The target is a DUF985 domain-containing protein from Streptomyces, and the sequence shown may represent a single domain of it.

Target sequence: MITSLWESPVHTAQLASDVLARVAADSGLLPSLLPTGHPGRDLTWTSRTEQWKGGFHAGLRHGTGAWCALIVLDARTSHAETLSGAVVLHDPRAGAANVGLPGLPWGRPLTLTTRPGLLAVVPGWLGWQVAPVRADDERTVLTADSA

The starting binder is a helical miniprotein of 84 residues: HNPIFTREEEEDIIQANLMAYWAIAAKVKRVSAEAENERLKRLHKRFHDLFFELIDASEAPPSEESDQAFDRTRRQMIDVIRQV

Predicted starting complex, target first:
Amino acid sequence: MITSLWESPVHTAQLASDVLARVAADSGLLPSLLPTGHPGRDLTWTSRTEQWKGGFHAGLRHGTGAWCALIVLDARTSHAETLSGAVVLHDPRAGAANVGLPGLPWGRPLTLTTRPGLLAVVPGWLGWQVAPVRADDERTVLTADSA
Amino acid sequence: HNPIFTREEEEDIIQANLMAYWAIAAKVKRVSAEAENERLKRLHKRFHDLFFELIDASEAPPSEESDQAFDRTRRQMIDVIRQV
């Protein structure tokens, strides 16, 4: 029997365009977008909208409460590649990067393409960064923190 | 054709240079001496352009040309890091 401890519950979803428009107009809808049973549904959230323009990048960030959420509200994308303005989630486990076994993803970051409708919800303690944004690209992103 | 790097190797190289991108940016913020700060900003801008050339080469249809572009860009990025 294998027991999992200290999981890093990362939830991602692609919001339908009508749902995205509604949450863009009313960020108070954010808790209702989480899966049934997600602890964040019962918490207070504080949100803000950020503009990530050409040349933008972010050093290491983390949330301020139990959960951190991100919704890509809009994007201007000049190229097909997926790395411009991507959200890169870091493996929080100390020593994970020292594992070099093929096919075992420990230490590898999870890269989220910032397309309109992306919803990500992660533990507030999870570190993440923003890859540089191409000169002609833009991202409009709602970021939020729960209590 | 016979690629220079595997797909996994190219992804690892891109990830390593993304980490370098953020490290150079952090250094620009820490250095207050005006002449050195301007030098680092120019290197960071060149690294930014090279980073997306690297990505474009990796995303291009597989060919000898795209493989050589990826490898050449990778070497230019190493040269920028040496100057930082």
């Amino acid at each position: 029997m294998i027991t999992s401890l200290w999981e890093s519950p990362v939830h991602t979803a692609q919001l339908a365009s009508d749902v995205l428009a509604r949450v863009a107009a009313d960020s108070g809808l954010l808790p209702s977008l989480l899966p049934t049973g997600h602890p964040g549904r019962d918490l207070t959230w504080t949100s803000r909208t950020e503009q990530w323009k050409g040349g933008f990048h972010a050093g290491l960030r983390h949330g301020t409460g139990a959960w951190c959420a991100l919704i890509v509200l809009d994007a201007r994308t000049s190229h097909a590649e997926t790395l411009s303005g991507a959200v890169v989630l870091h493996d929080p486990r100390a020593g994970a990067a020292n594992v070099g076994l093929p096919g075992l993803p420990w230490g590898r970051p999870l890269t989220l393409t910032t397309r309109p409708g992306l919803l990500a919800v992660v533990p507030g303690w999870l570190g993440w960064q923003v890859a540089p944004v191409r000169a002609d690209d833009e991202r409009t992103v709602l970021t939020a923190d729960s209590a | 054709h016979n690629p220079i790097f595997t797909r996994e190797e190219e992804e690892d190289i891109i990830q390593a240079n993304l980490m370098a991108y953020w490290a150079i940016a952090a250094k620009v913020k820490r250095v207050s001496a005006e002449a050195e700060n301007e030098r680092l900003k120019r290197l960071h801008k060149r690294f930014h352009d090279l980073f997306f050339e690297l990505i474009d080469a990796s995303e291009a249809p597989p060919s000898e040309e795209s493989d050589q572009a990826f490898d050449r860009t990778r070497r230019q990025m190493i040269d920028v890091i040496r100057q930082v």

The site centres on a target strand, Gln129 to Ala131, and the loop that follows, Pro132 to Ala135. Around them lie Val88 and loops bearing Gly55, His57, Glu81, Leu83, Ser84 and Arg108. The binder meets this surface with its first two helices.

Every structure and binding outcome described here is computed rather than measured. Each mutant carries a substitution in the incumbent, the best design so far, and is compared with it.

## Mutant 1: Phe52Glu

Binder Phe52, on helix 2, rests against target Ser84, Pro132, Val133 and Arg134. When Phe52Glu is set against the incumbent, its predicted binding is far inferior. Glutamate retains only the contact with Arg134. A negative charge near that arginine apparently cannot replace a broad nonpolar ring.

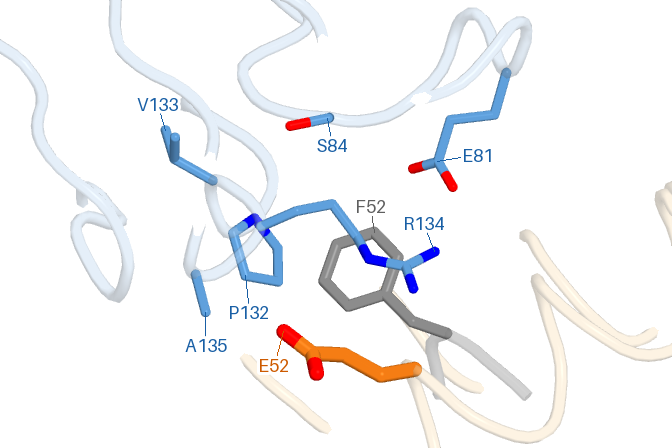
Phe52Glu beside target Ser84, Pro132 and Arg134, with the old side chain in gray, the new one in orange and target residues in blue. Dashes in these pictures mark polar contacts in a single prediction; some don't hold up in repeat predictions, and the text doesn't count them.

## Mutant 2: His48Tyr

Binder His48, on helix 2, only grazes target Gly55, Pro132 and Val133. Judged against the incumbent, His48Tyr confers improved predicted binding and is carried forward.

Tyrosine hydrogen-bonds to the target backbone at Gly55, Val133 and Ala135, and lies against Gly55, Pro132, Val133 and Arg134. Target His57 also gains a hydrogen bond with binder Tyr21 and contacts with Trp22 and Ala25. The longer side chain probably spans a gap that histidine leaves open, tying the helix to both loops.

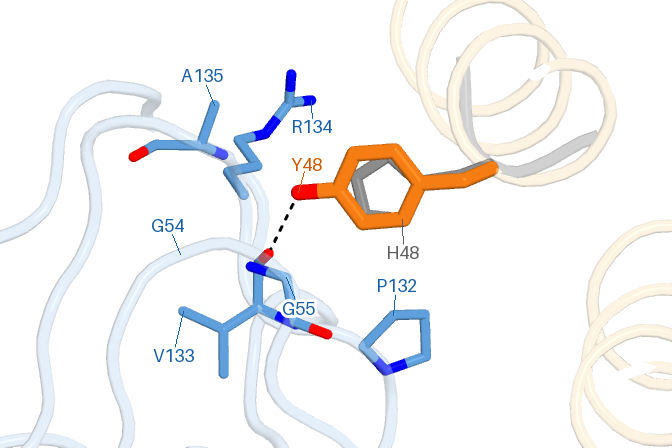
His48Tyr among target Gly55, Pro132, Val133, Arg134 and Ala135.

## Mutant 3: Tyr48Gln

Tyr48Gln puts a flexible amide in place of the ring that now bonds to the target backbone. The prediction is weakened binding. Glutamine touches only target Pro132, and the hydrogen bond between binder Tyr21 and target His57 also lapses. Although glutamine can form hydrogen bonds, it seems to lack the reach and rigidity needed here.

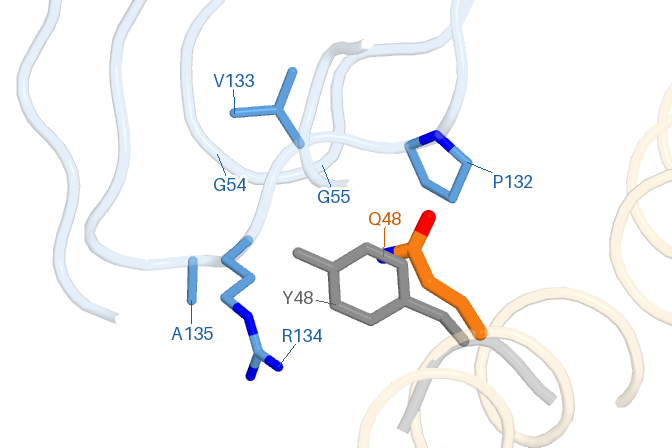
Tyr48Gln with target Gly55 and the loop from Pro132 to Ala135.

## Mutant 4: Phe52Leu

Phe52Leu exchanges the binder ring lying on target Ser84 and Pro132 to Arg134 for a smaller, branched hydrocarbon. The substitution is predicted to destabilize the complex severely. No reliable binding arrangement emerges, so new contacts cannot be assigned, but hydrophobicity alone appears insufficient at this position.

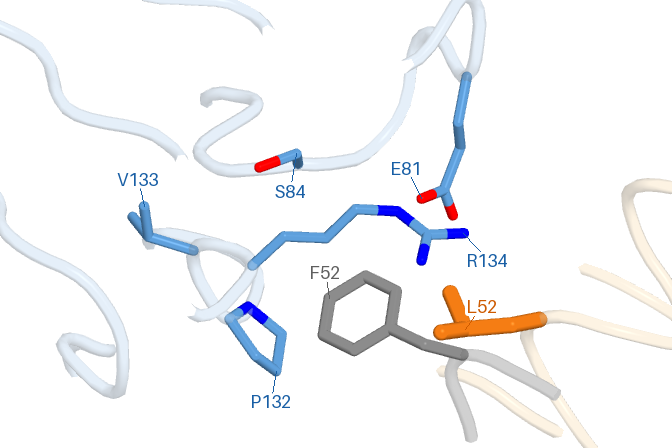
Phe52Leu near target Ser84, Pro132, Val133 and Arg134.

## Mutant 5: Tyr21Met

On helix 1, binder Tyr21 touches target His57 and Pro132 and hydrogen-bonds to the histidine. Tyr21Met is expected to be a much worse binder, and its placement on the target is uncertain. A flexible methionine may be a poor substitute for a flat surface held against the histidine and proline rings.

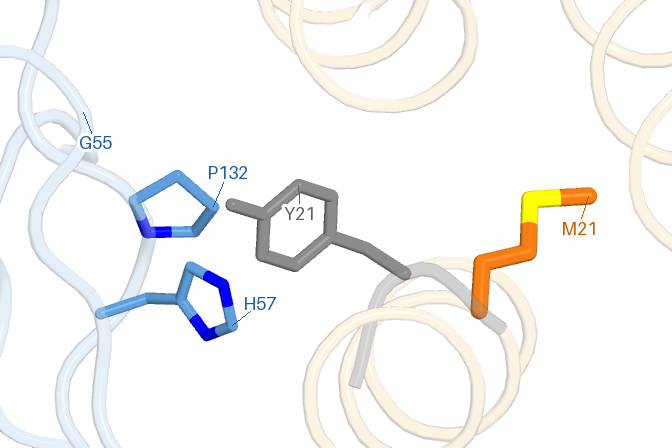
Tyr21Met beside target Gly55, His57 and Pro132.

## Mutant 6: Phe52Tyr

Phe52Tyr adds a hydroxyl to the binder ring that contacts target Ser84, Pro132, Val133 and Arg134. Set against the incumbent, its computed binding is far inferior.

Tyrosine gains a hydrogen bond to the Pro132 backbone but leaves Ser84 and Val133. The bonds from binder Tyr21 to target His57 and from binder Tyr48 to target Gly55 also disappear. Accommodating the hydroxyl probably shifts the binder, at a cost greater than the new bond repays.

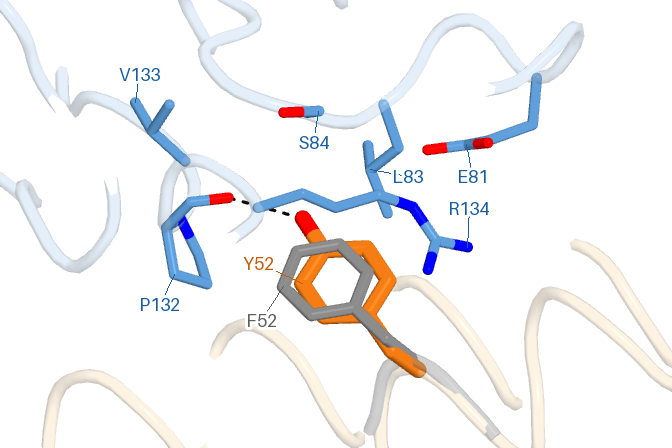
Phe52Tyr among target Leu83, Ser84, Pro132, Val133 and Arg134.

## Mutant 7: Ala25Val

Binder Ala25, on helix 1, sets its methyl group against target His57. Ala25Val confers greatly diminished binding in the prediction. Valine still touches the histidine, but binder Trp22 no longer does. Crowding or valine's lower helix propensity may contribute, though so small a change in contacts hardly explains the size of the loss.

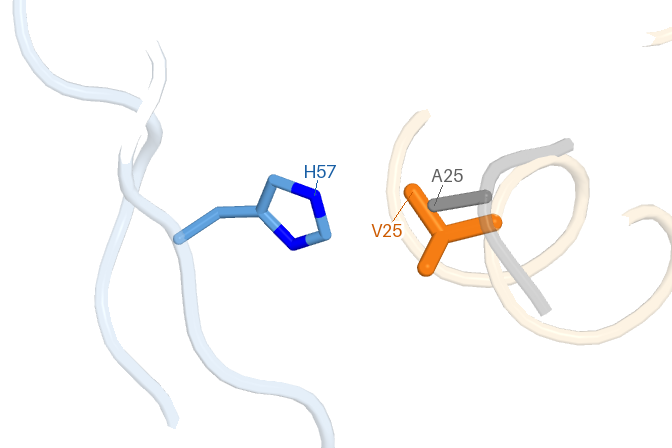
Ala25Val next to target His57.

## Mutant 8: Tyr21Ile

Tyr21Ile replaces the binder ring adjoining target His57 and Pro132 with a beta-branched side chain. Predicted binding is much weakened, and the model finds no dependable position for the binder. As with methionine, nonpolar bulk seems unable to stand in for an aromatic face.

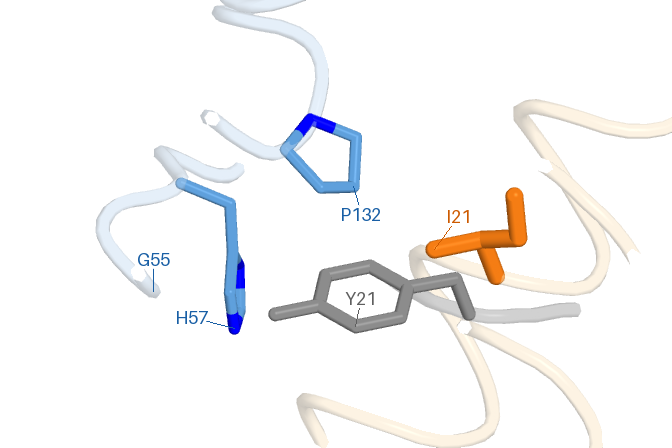
Tyr21Ile with target Gly55, His57 and Pro132.

## Mutant 9: Trp22Thr

Binder Trp22, on helix 1, covers target His57, Val88 and Gln129 to Ala131, and hydrogen-bonds to the Val130 backbone. Trp22Thr strongly destabilizes the modelled complex.

Threonine offers only a hydrogen bond to Gln129, while binder Tyr21 and Tyr48 lose their bonds to target His57 and Gly55, respectively. A new salt bridge from binder Glu11 to target Arg108 does not compensate. The large indole probably anchors helix 1 on the strand and steadies its neighbours.

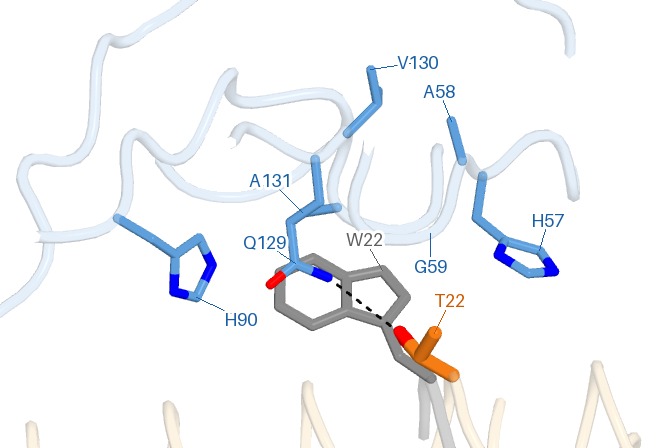
Trp22Thr near target His57, Gln129, Val130 and Ala131.

## Mutant 10: Tyr21Ala

Tyr21Ala trims the binder side chain that meets target His57 and Pro132 to a methyl group. The mutant is predicted to be a far worse binder and cannot be placed with confidence. Alanine suits helices well, so the likelier cause is the missing ring at the interface.

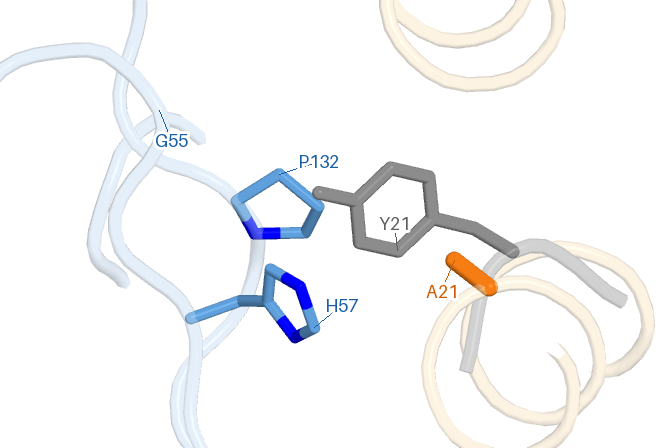
Tyr21Ala beside target Gly55, His57 and Pro132.

## Mutant 11: Tyr48Ser

Binder Tyr48 bonds to the backbone of target Gly55, Val133 and Ala135, and Tyr48Ser keeps a hydroxyl on a much shorter side chain. Compared with the incumbent, its predicted binding is inferior. Serine makes no persistent contact with the target, and binder Phe52 loses touch with target Ser84 and Val133. The hydroxyl appears useful only when carried far enough to reach the loops.

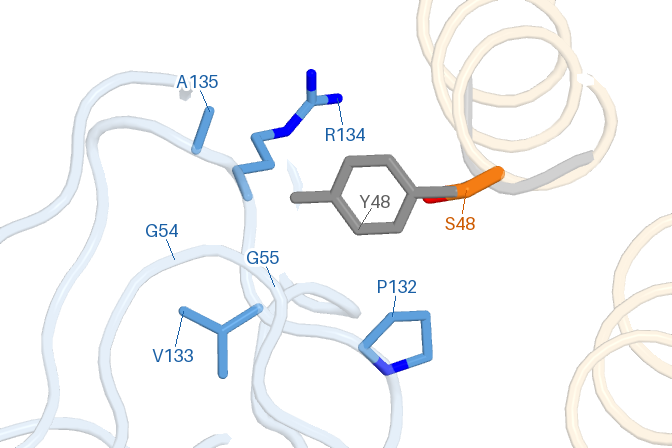
Tyr48Ser with target Gly55, Pro132, Val133 and Ala135.

## Mutant 12: Tyr21Phe

Tyr21Phe removes the hydroxyl from a binder residue that hydrogen-bonds to target His57 and leans on Pro132. Judged against the incumbent, it confers improved predicted binding, and it is carried forward alongside His48Tyr.

Phenylalanine contacts both target residues without the hydrogen bond. Target His57 now meets binder His44 instead of Trp22 and Ala25, and binder Leu18 leaves target Pro132. Given the methionine, isoleucine and alanine results, the ring is probably what matters. Dropping the hydroxyl may let it settle more freely or reduce the cost of shedding water.

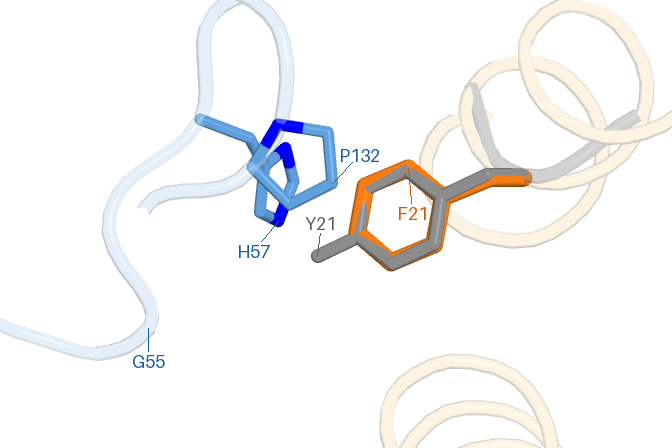
Tyr21Phe near target Gly55, His57 and Pro132.

## Mutant 13: Leu18Tyr

Binder Leu18, on helix 1, touches target Ala131. With Leu18Tyr, computed binding is greatly weakened, and no trustworthy arrangement of the complex is found. The space over the strand may be too tight for a long, rigid side chain with a polar tip.

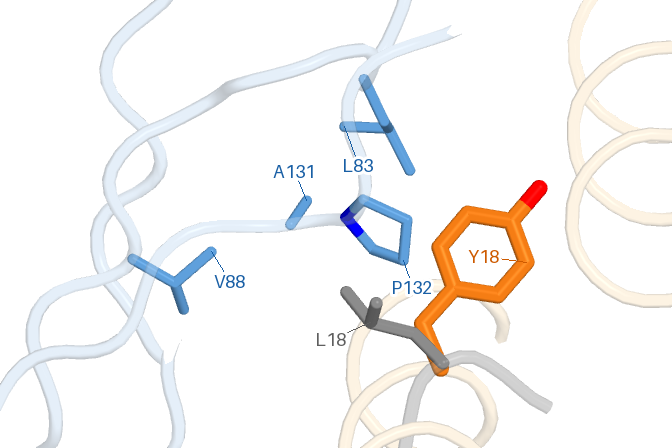
Leu18Tyr among target Leu83, Val88, Ala131 and Pro132.

## Mutant 14: Phe52Trp

Phe52Trp enlarges the binder ring seated on target Ser84, Pro132, Val133 and Arg134. It leaves the predicted stability of the complex about unchanged, and the incumbent keeps Phe52.

Tryptophan gives up Val133 and extends to target Glu81 and Leu83, while binder Ile55 loses its own contact with Leu83. Gains and losses plausibly cancel. The position seems to accept an aromatic ring provided it lacks tyrosine's projecting hydroxyl.

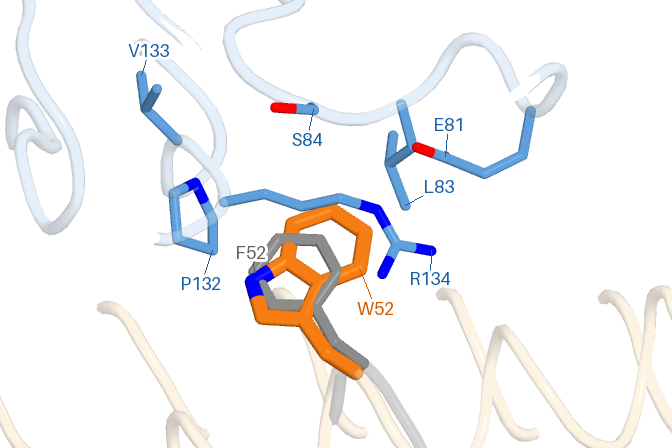
Phe52Trp beside target Glu81, Leu83, Ser84, Pro132 and Arg134.

## Mutant 15: Asp56Trp

Binder Asp56, on helix 2, forms a salt bridge with target Arg134 but also lies near the like charge of target Glu81. Asp56Trp is expected to bind much worse, and its bound position is unresolved. Any relief of repulsion is probably outweighed by the lost salt bridge, the added bulk, or both.

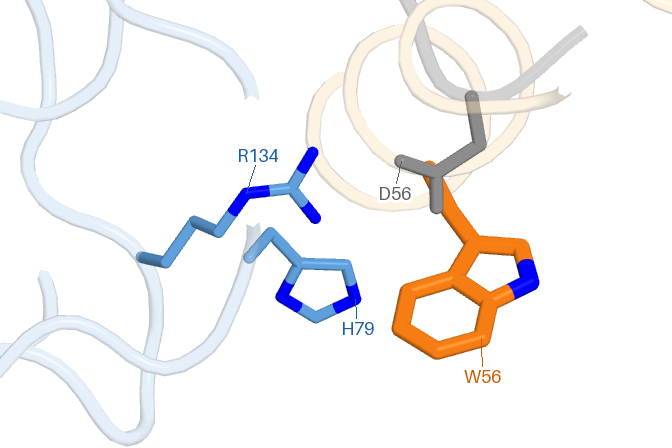
Asp56Trp, laid onto the earlier design's pose, near target His79 and Arg134.

## Mutant 16: Asp12Gln

Binder Asp12, on helix 1, makes only glancing contact with target Arg108. Set against the incumbent, Asp12Gln shows far inferior predicted binding, with no well-defined placement. Loss of a longer-range attraction to the arginine is conceivable, but the contacts do not account for this result.

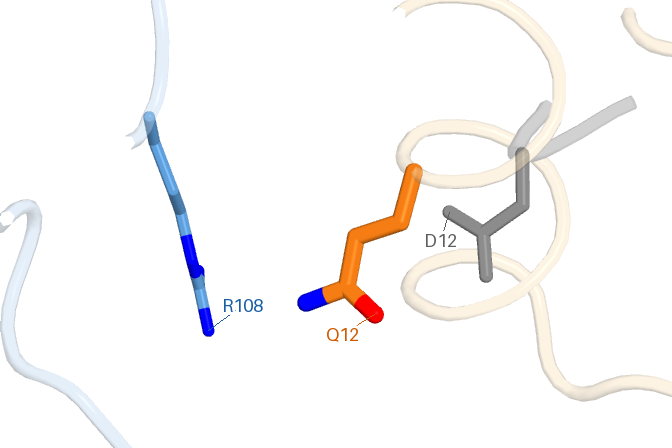
Asp12Gln next to target Arg108.

## Mutant 17: Leu18Met

Leu18Met gives the binder a longer, unbranched side chain where it meets target Ala131. The substitution sharply diminishes predicted binding. Methionine keeps Ala131 and reaches target Val88, yet binder Tyr48 loses its hydrogen bond to target Gly55. Taken with Leu18Tyr, this suggests that side chains longer than leucine disturb the seating of the binder, even when they add local contact.

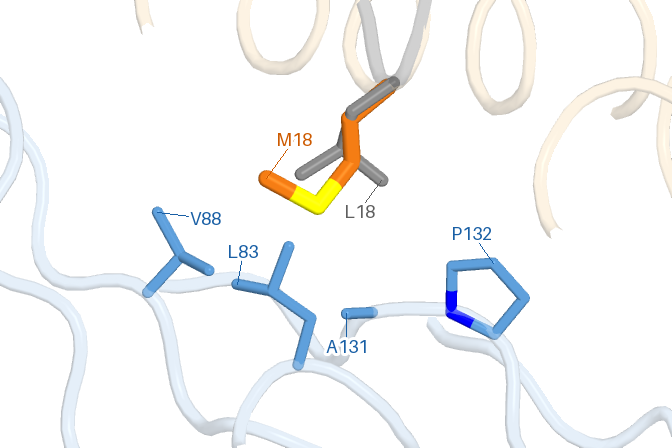
Leu18Met with target Leu83, Val88, Ala131 and Pro132.

## Mutant 18: Phe21Pro

Binder Phe21 lies against target His57 and Pro132. Phe21Pro is predicted to destabilize the complex greatly, leaving no reliable bound structure. Like the other non-aromatic replacements here, proline removes the flat face, and its lack of a backbone amide hydrogen may also distort helix 1.

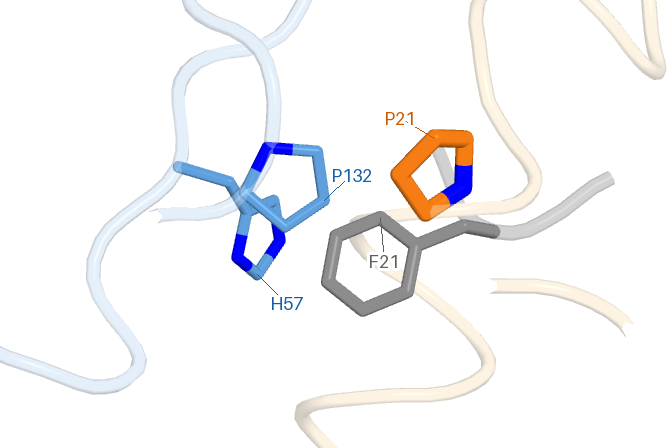
Phe21Pro beside target His57 and Pro132.

## What the target asks of a binder

The best design overall is His48Tyr/Tyr21Phe, which is predicted to bind far better than the starting design.

Final sequence: HNPIFTREEEEDIIQANLMAFWAIAAKVKRVSAEAENERLKRLHKRFYDLFFELIDASEAPPSEESDQAFDRTRRQMIDVIRQV

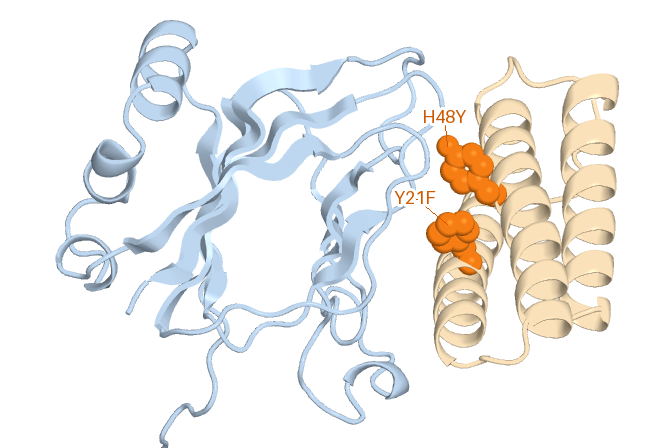
The final complex, with the target in pale blue, the binder in pale orange and the substituted side chains, Phe21 and Tyr48, as orange spheres.

The predictions favor a cluster of binder aromatic rings around target Pro132 and the preceding strand. Position 48 does best with tyrosine, which reaches the backbone of target Gly55, Val133 and Ala135. Position 21 calls for an aromatic ring against target His57 and Pro132, with phenylalanine preferred to tyrosine. Position 52 takes phenylalanine or tryptophan, and Trp22 supplies broad packing on the strand with a hydrogen bond to target Val130.

Around this core, the models favor keeping the binder's Leu18, the small Ala25, Asp56 opposite target Arg134, and, for less clear reasons, Asp12. Binder Met19, His44, Phe51, Ile55 and Glu59 also touch the target in the final model, but their preferences are untested.

The predictions disfavor non-aromatic residues at binder positions 21, 22, 48 and 52, tyrosine at 52, and longer or bulkier side chains at 18, 25 and 56. A new hydrogen bond or contact appears to help only when the rest of the interface stays well seated.